The target is the bacterial large ribosomal subunit protein uL18.

Target sequence: MNLSRNKARKVKQKRLRAKSELSRAASKPRLSVFKSHANFYAQLIDDQKRVTLASVSSLKSGKYGGNVAAAKELGLLMGQKILDLKLETVAFDRNGYLYHGRVKAFADAVREKGVKF

Starting minibinder: EYERIFLEIIRDMIRLRQNGSERELRRVGEQYARAIRDGDFSEAERRDLREFLAWHFRNAGLPDLYREIFANQ

Computed backbone of the complex, before any changes:
Amino acid sequence: MNLSRNKARKVKQKRLRAKSELSRAASKPRLSVFKSHANFYAQLIDDQKRVTLASVSSLKSGKYGGNVAAAKELGLLMGQKILDLKLETVAFDRNGYLYHGRVKAFADAVREKGVKF
Amino acid sequence: EYERIFLEIIRDMIRLRQNGSERELRRVGEQYARAIRDGDFSEAERRDLREFLAWHFRNAGLPDLYREIFANQ
């Protein structure tokens, strides 16, 4: 009886660790974007660990972020950061924006670095 | 002030996403919601700031908390 309960607890611990490891291993980072009139932002997020792995923004550059050229530059930078993290694939999160304009330019530039999504 | 608030939100929300409790995220979110409401912003700036805050809460996996915060403001 006590041995049966102890065995059940150990089996539960193994299942919880296996589930956690499987979820973390199966999770891929989410590349999320936000744009305002004058700025463009992106974050690479590990949703399981709840951490931001990389970020880029037009505000840090001090340059106008409201055009396609700025978004492309940020996409090339983010793509390089993703490669430096040894990541091949991310999930692209358009944040509800249409896939054109600055969003498309950013995404295409990230793909030019070899990142798949 | 508009751009400064964007930078402050980025710094606070990234740190709190990893290390903060849901209670702390709510407190900070309510502070920003009040600052956005009461600040000297255009309608477009206010909308951008609210959407930016929402983006951070969604990225934290807490979209319901964001809706609660703005429903009470």
């Amino acid at each position: 009886m006590n041995l049966s309960r102890n065995k059940a607890r150990k089996v539960k611990q193994k299942r919880l660790r296996a589930k956690s490891e499987l979820s973390r291993a199966a999770s891929k980072p989410r590349l999320s974007v936000f744009k305002s009139h004058a700025n463009f932002y992106a974050q690479l997020i590990d949703d399981q660990k709840r951490v931001t792995l990389a970020s880029v923004s037009s505000l840090k550059s001090g340059k106008y972020g409201g055009n396609v050229a700025a978004a492309k530059e940020l996409g090339l930078l983010m793509g390089q950061k993703i490669l430096d993290l040894k990541l091949e694939t991310v999930a692209f999160d358009r944040n509800g924006y249409l896939y054109h304009g600055r969003v498309k330019a950013f995404a295409d530039a990230v793909r030019e670095k070899g990142v798949k999504f | 002030e508009y751009e400064r608030i964007f930078l402050e939100i980025i710094r606070d929300m990234i740190r709190l996403r990893q290390n903060g409790s849901e209670r702390e995220l709510r407190r900070v979110g309510e502070q920003y919601a009040r600052a956005i409401r009461d600040g000297d912003f255009s309608e477009a700036e206010r909308r951008d700031l609210r959407e930016f805050l929402a983006w951070h809460f969604r990225n934290a996996g807490l979209p319901d908390l964001y809706r609660e915060i703005f429903a009470n403001q």

All structures and binding outcomes here are computed, not measured.

Trial 1 makes the change W55F in the binder's third helix. W55 lies across the target's S32, V33, F34, Y41, A42, Q43 and N95, hydrogen bonding to S32 and the V33 backbone. Predicted binding is improved, and this becomes the running best. F55 keeps most of that footprint without the hydrogen bonds. New contacts elsewhere may compensate: binder Y2 and D48 bond to target N39 and S36, and binder H56 meets target Y41.

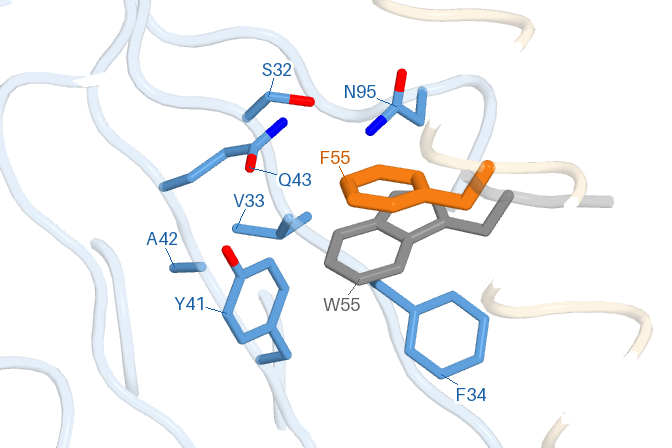
W55F beside target S32, F34 and Y41, with the old side chain gray, the new one orange and target residues blue. In every panel, a dashed line is a polar contact in that particular model; the text counts only contacts that most of the models share.

Trial 2 tries D48E, lengthening a third-helix residue that hydrogen bonds to target S36. Predicted binding is essentially unchanged, so D48 stays. The glutamate still touches S36 and bonds to the target's H37 backbone instead, apparently an even trade.

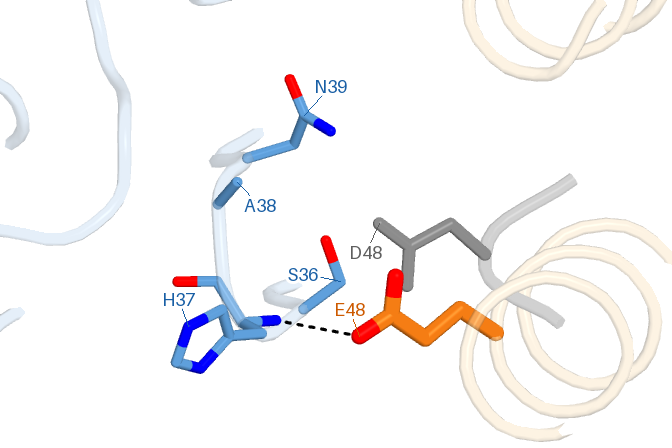
D48E near target S36 and H37.

Trial 3 combines E3Y, F6M and Q18A in the first helix with F55W. Binder E3 and F6 touch target L59, F6 also meets N39, Q18 rests against V51, and F55 covers the patch around F34. Computed binding goes down. W55 regains its hydrogen bonds, but A18 offers only a backbone bond to target R50, and binder D48 and H56 lose their recent contacts. No single change can be blamed.

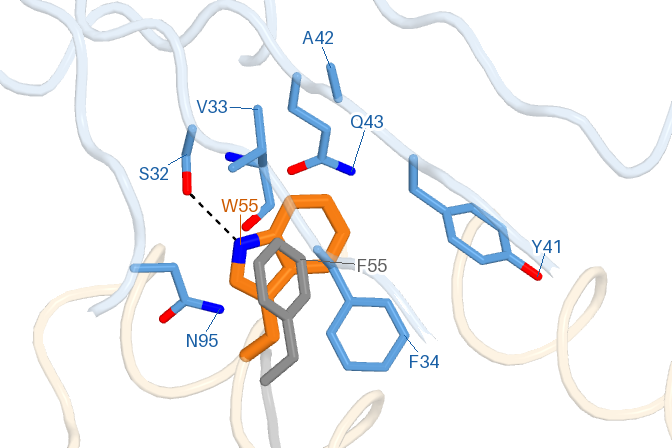
F55W among target S32, V33, F34 and Y41.

Trial 4 tests E3P alone, where the binder's glutamate leans on target L59. The result is a predicted loss. P3 has no lasting target contact, and the binder sits differently. Proline lacks a backbone NH and may disturb the start of the helix.

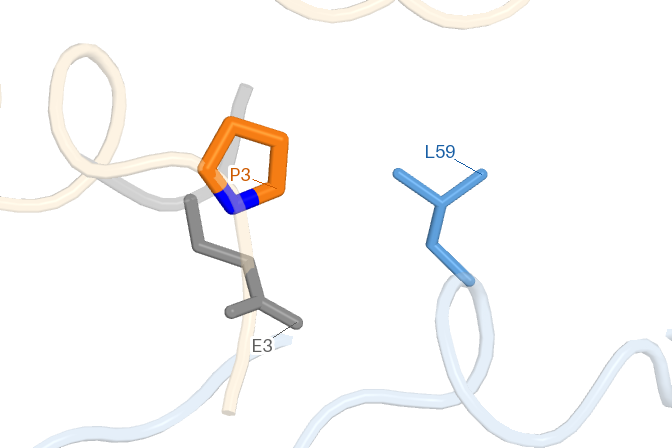
E3P near target L59, with the old binder overlaid on the new pose.

Trial 5 brings E3S, F55R and D64W. Binder E3 contacts target L59, F55 covers the F34 patch, and D64, in the fourth helix, has no steady partner. This variant is predicted to bind worse. In an altered pose, S3 grazes target K60, W64 finds no partner, and R55 turns to Y97 and the N95 backbone. Losing the aromatic ring on the F34 patch is a plausible cause.

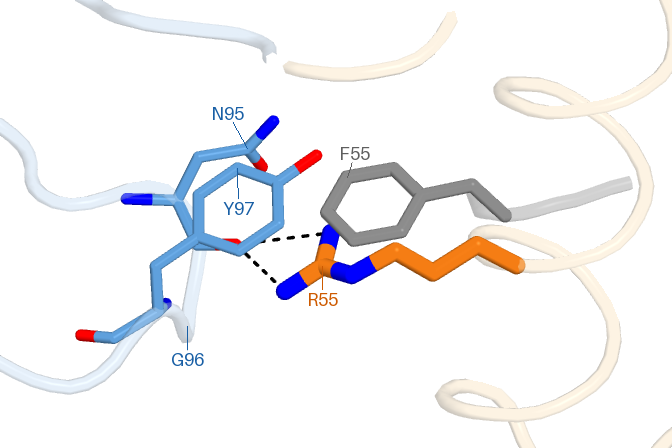
F55R near target N95 and Y97, with the old binder overlaid on the new pose.

Trial 6 makes F6K, R17F, E51L and F55W. In the first helix, F6 touches target N39 and L59, while R17 lies along R50 and V51 and bonds to T52. In the third, E51 and F55 both meet target F34. Predicted binding is greatly improved, and all four changes enter the running best. K6 hydrogen bonds to target Y41, F17 reaches I45, L51 stays against F34, and W55 recovers its hydrogen bonds. Binder R58 also gains a salt bridge to target D93. An aromatic ring probably suits the nonpolar I45 and V51, though the credit cannot be divided.

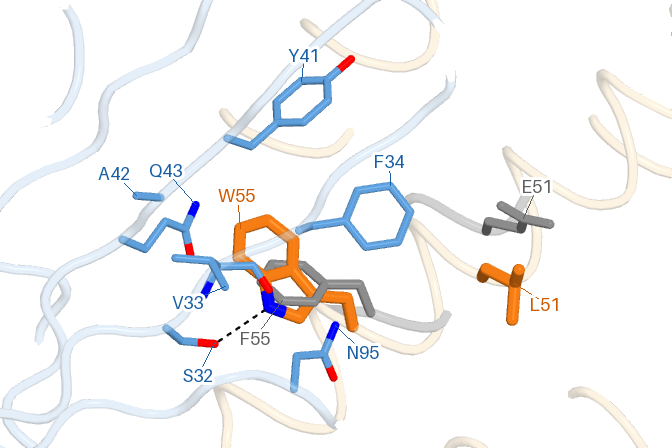
F55W and E51L with target S32, F34 and Y41.

Trial 7 introduces E3F, L7Y and N59H. Binder E3 and L7 contact target L59, with L7 also reaching K60. The binder's N59, in the third helix, bonds to target R30, S32 and Q43. Computed binding falls sharply, and no reliable bound structure emerges. Histidine may fit that polar network poorly, or the first helix's new rings may crowd the target.

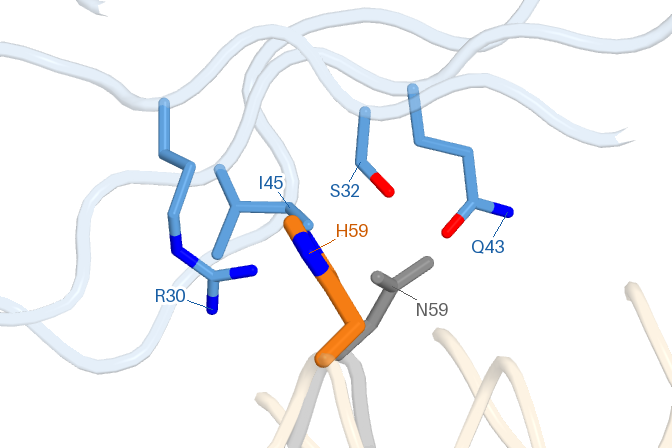
N59H modelled on the running best's pose, near target R30, S32 and Q43.

Trial 8 tries Q18W, D48T and W55Y. Binder Q18 touches target V51, D48 brushes F34 and S36, and W55 bonds to S32 and V33. The predicted loss is large, and the binder cannot be placed with confidence. Tyrosine may be unable to reproduce tryptophan's bonding geometry, but the other changes could also be responsible.

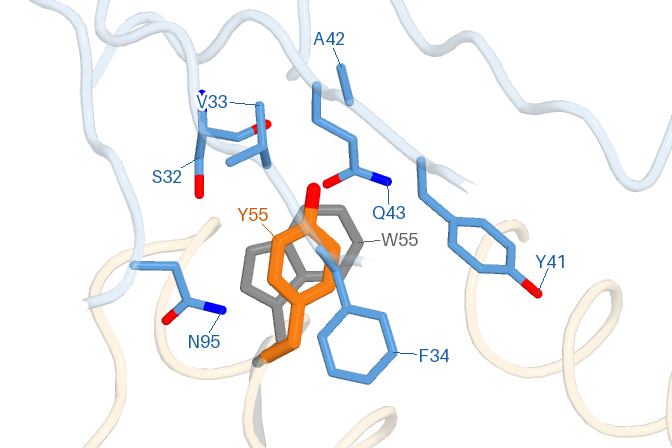
W55Y modelled on the running best's pose, near target S32, V33 and F34.

Trial 9 shrinks side chains with I14V, F17A, Q18V and W55F. The first three, in the first helix, cover target I45, R50, V51 and T52 between them, while W55 spans the F34 patch. The variant is predicted to bind far worse, and its placement is uncertain. Trimming both helices at once probably removes too much contact surface.

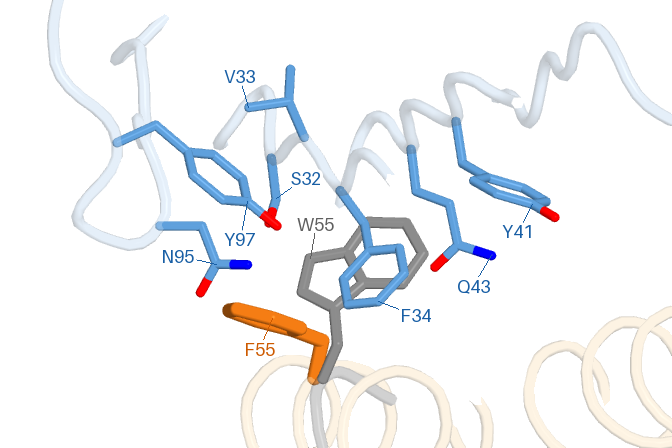
W55F modelled on the running best's pose, near target F34 and Y41.

Trial 10 combines I14Y, Q18T, D48V and L51Y. Binder I14 and Q18 meet target T52 and V51, while L51 and, lightly, D48 touch F34. Predicted binding is much reduced, with no trustworthy pose to inspect. The tyrosines may be too bulky, and threonine and valine are poor helix formers.

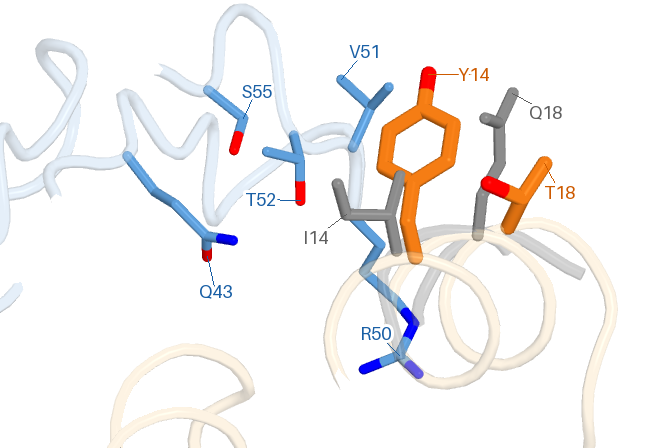
I14Y and Q18T modelled on the running best's pose, near target V51 and T52.

Trial 11 makes the conservative change K6R. The binder's lysine bonds to target Y41 and rests against L59. Computed binding goes down. Arginine keeps the same partners and charge, so the contacts do not explain the loss.

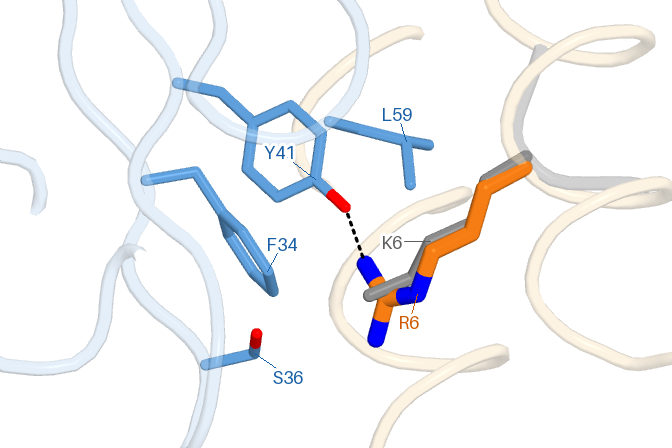
K6R beside target Y41 and L59.

Trial 12 tests F52L, at a third-helix ring that sits against target F34 and Y41. The change is expected to hurt. Leucine touches both, but binder K6 loses Y41 and E3 loses L59. The larger, flat ring may fit this aromatic pair better and help position the first helix.

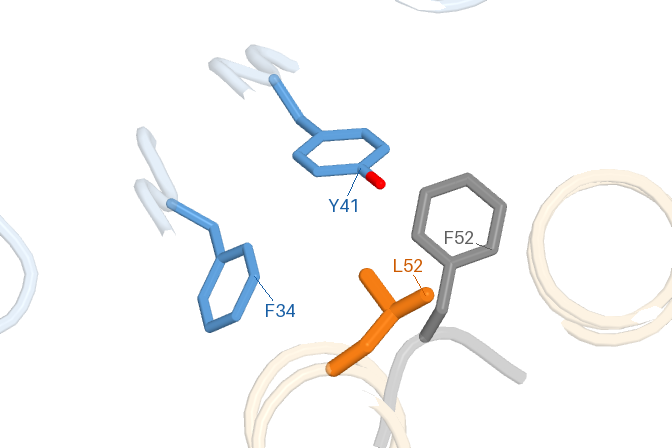
F52L against target F34 and Y41.

Trial 13 repeats W55F, with the binder's tryptophan again bonded to target S32 and V33. This time the predicted loss is large. F55 gives up those bonds and contact with A42 and Q43, while binder K6 loses target Y41. Since the same change gave a predicted gain in trial 1, its effect seems to depend on the surroundings. Tryptophan may support the K6 contact, which did not exist then.

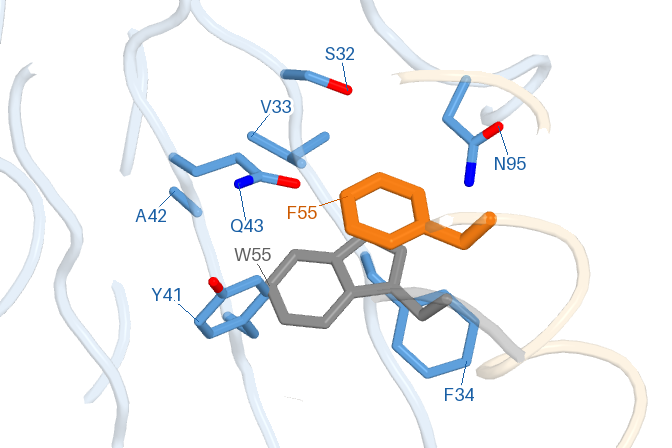
W55F among target S32, F34, Y41 and Q43.

Trial 14 makes Q18R, L51D and N59Q. Binder Q18 touches target V51, L51 touches F34, and N59 bonds to R30, S32 and Q43. Predicted binding drops steeply. R18 and D51 keep their partners, but Q59 retains only the S32 bond, and binder R58 loses its salt bridge. The longer amide may overshoot the polar site, though it is not tested alone.

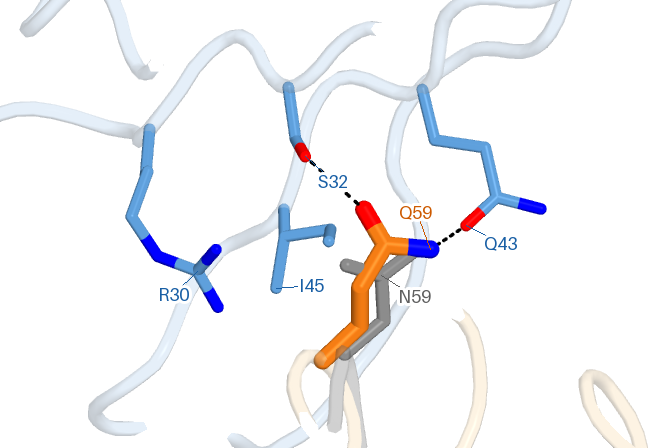
N59Q near target R30, S32 and Q43.

Trial 15 brings L7I, F17R, H56Y and R58K. Binder L7 contacts target L59 and K60, and F17 covers I45, R50 and V51. In the third helix, H56 skims target Q43 and R58 pairs with D93. The variant is predicted to bind much worse. Y56 settles against Q43, but I7 loses K60, R17 loses I45 and K58 lacks the salt bridge. Binder I14 and Q18 also lose their contacts, suggesting a loosened first helix.

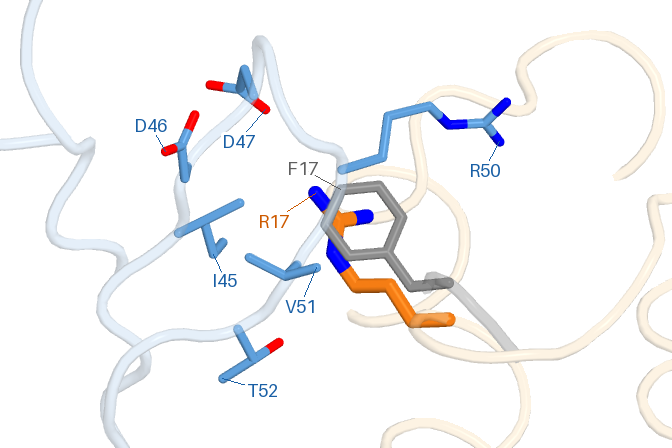
F17R near target I45, R50 and V51.

Trial 16 combines Y2F, E3R and L51D. Near the binder's N-terminus, Y2 grazes target S36 and E3 leans on L59, while L51 touches F34. Predicted binding is improved, and all three changes are kept. F2 has no steady contact, D51 stays against F34, and R3 adds a hydrogen bond to the L59 backbone. That bond may contribute, though no variant isolates it. D51's presence here suggests it was not the main problem in trial 14.

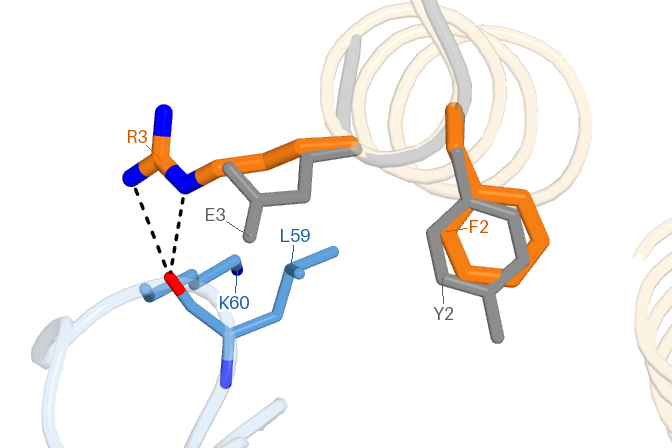
E3R and Y2F near target L59 and K60, with the old binder overlaid on the new pose.

This design is the best overall. It carries Y2F, E3R, F6K, R17F and E51D relative to the start and is predicted to bind far better, with a confidently modelled interface.

Final sequence: EFRRIKLEIIRDMIRLFQNGSERELRRVGEQYARAIRDGDFSEAERRDLRDFLAWHFRNAGLPDLYREIFANQ

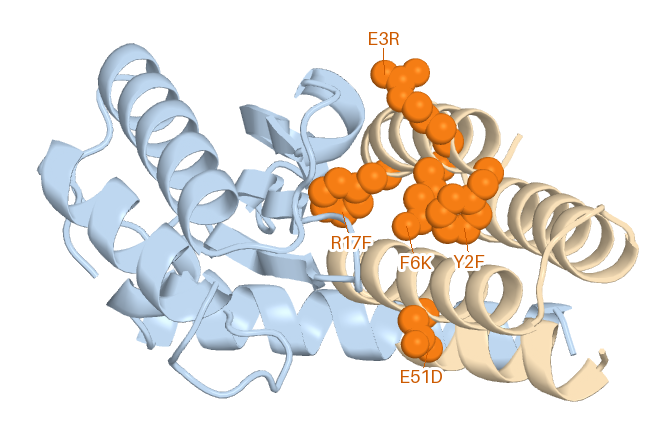
The final complex, with the target pale blue, the binder pale orange and side chains that differ from the start as orange spheres.

For this target, the predictions favor aromatic side chains at binder positions 52 and 55, against target F34 and Y41. Once K6 and F17 are present, tryptophan is strongly preferred at 55, where it bonds to S32 and V33. The best design surrounds this core with polar contacts: a short amide at 59 for target R30, S32 and Q43, arginine at 58 for D93, and lysine at 6 for Y41.

Along the first helix, the predictions favor nonpolar residues at 7, 14 and 17, facing target L59, T52 and the I45/V51 patch, and a long arginine at 3 reaching the L59 backbone. These preferences come from grouped changes and are less certain. Position 48 accepts either acidic residue, and 51 accepts leucine or aspartate.

The predictions argue against proline at 3, arginine at 6, leucine at 52 and phenylalanine at 55 in the later designs. More tentatively, they discourage replacing N59 or shrinking several interface side chains at once.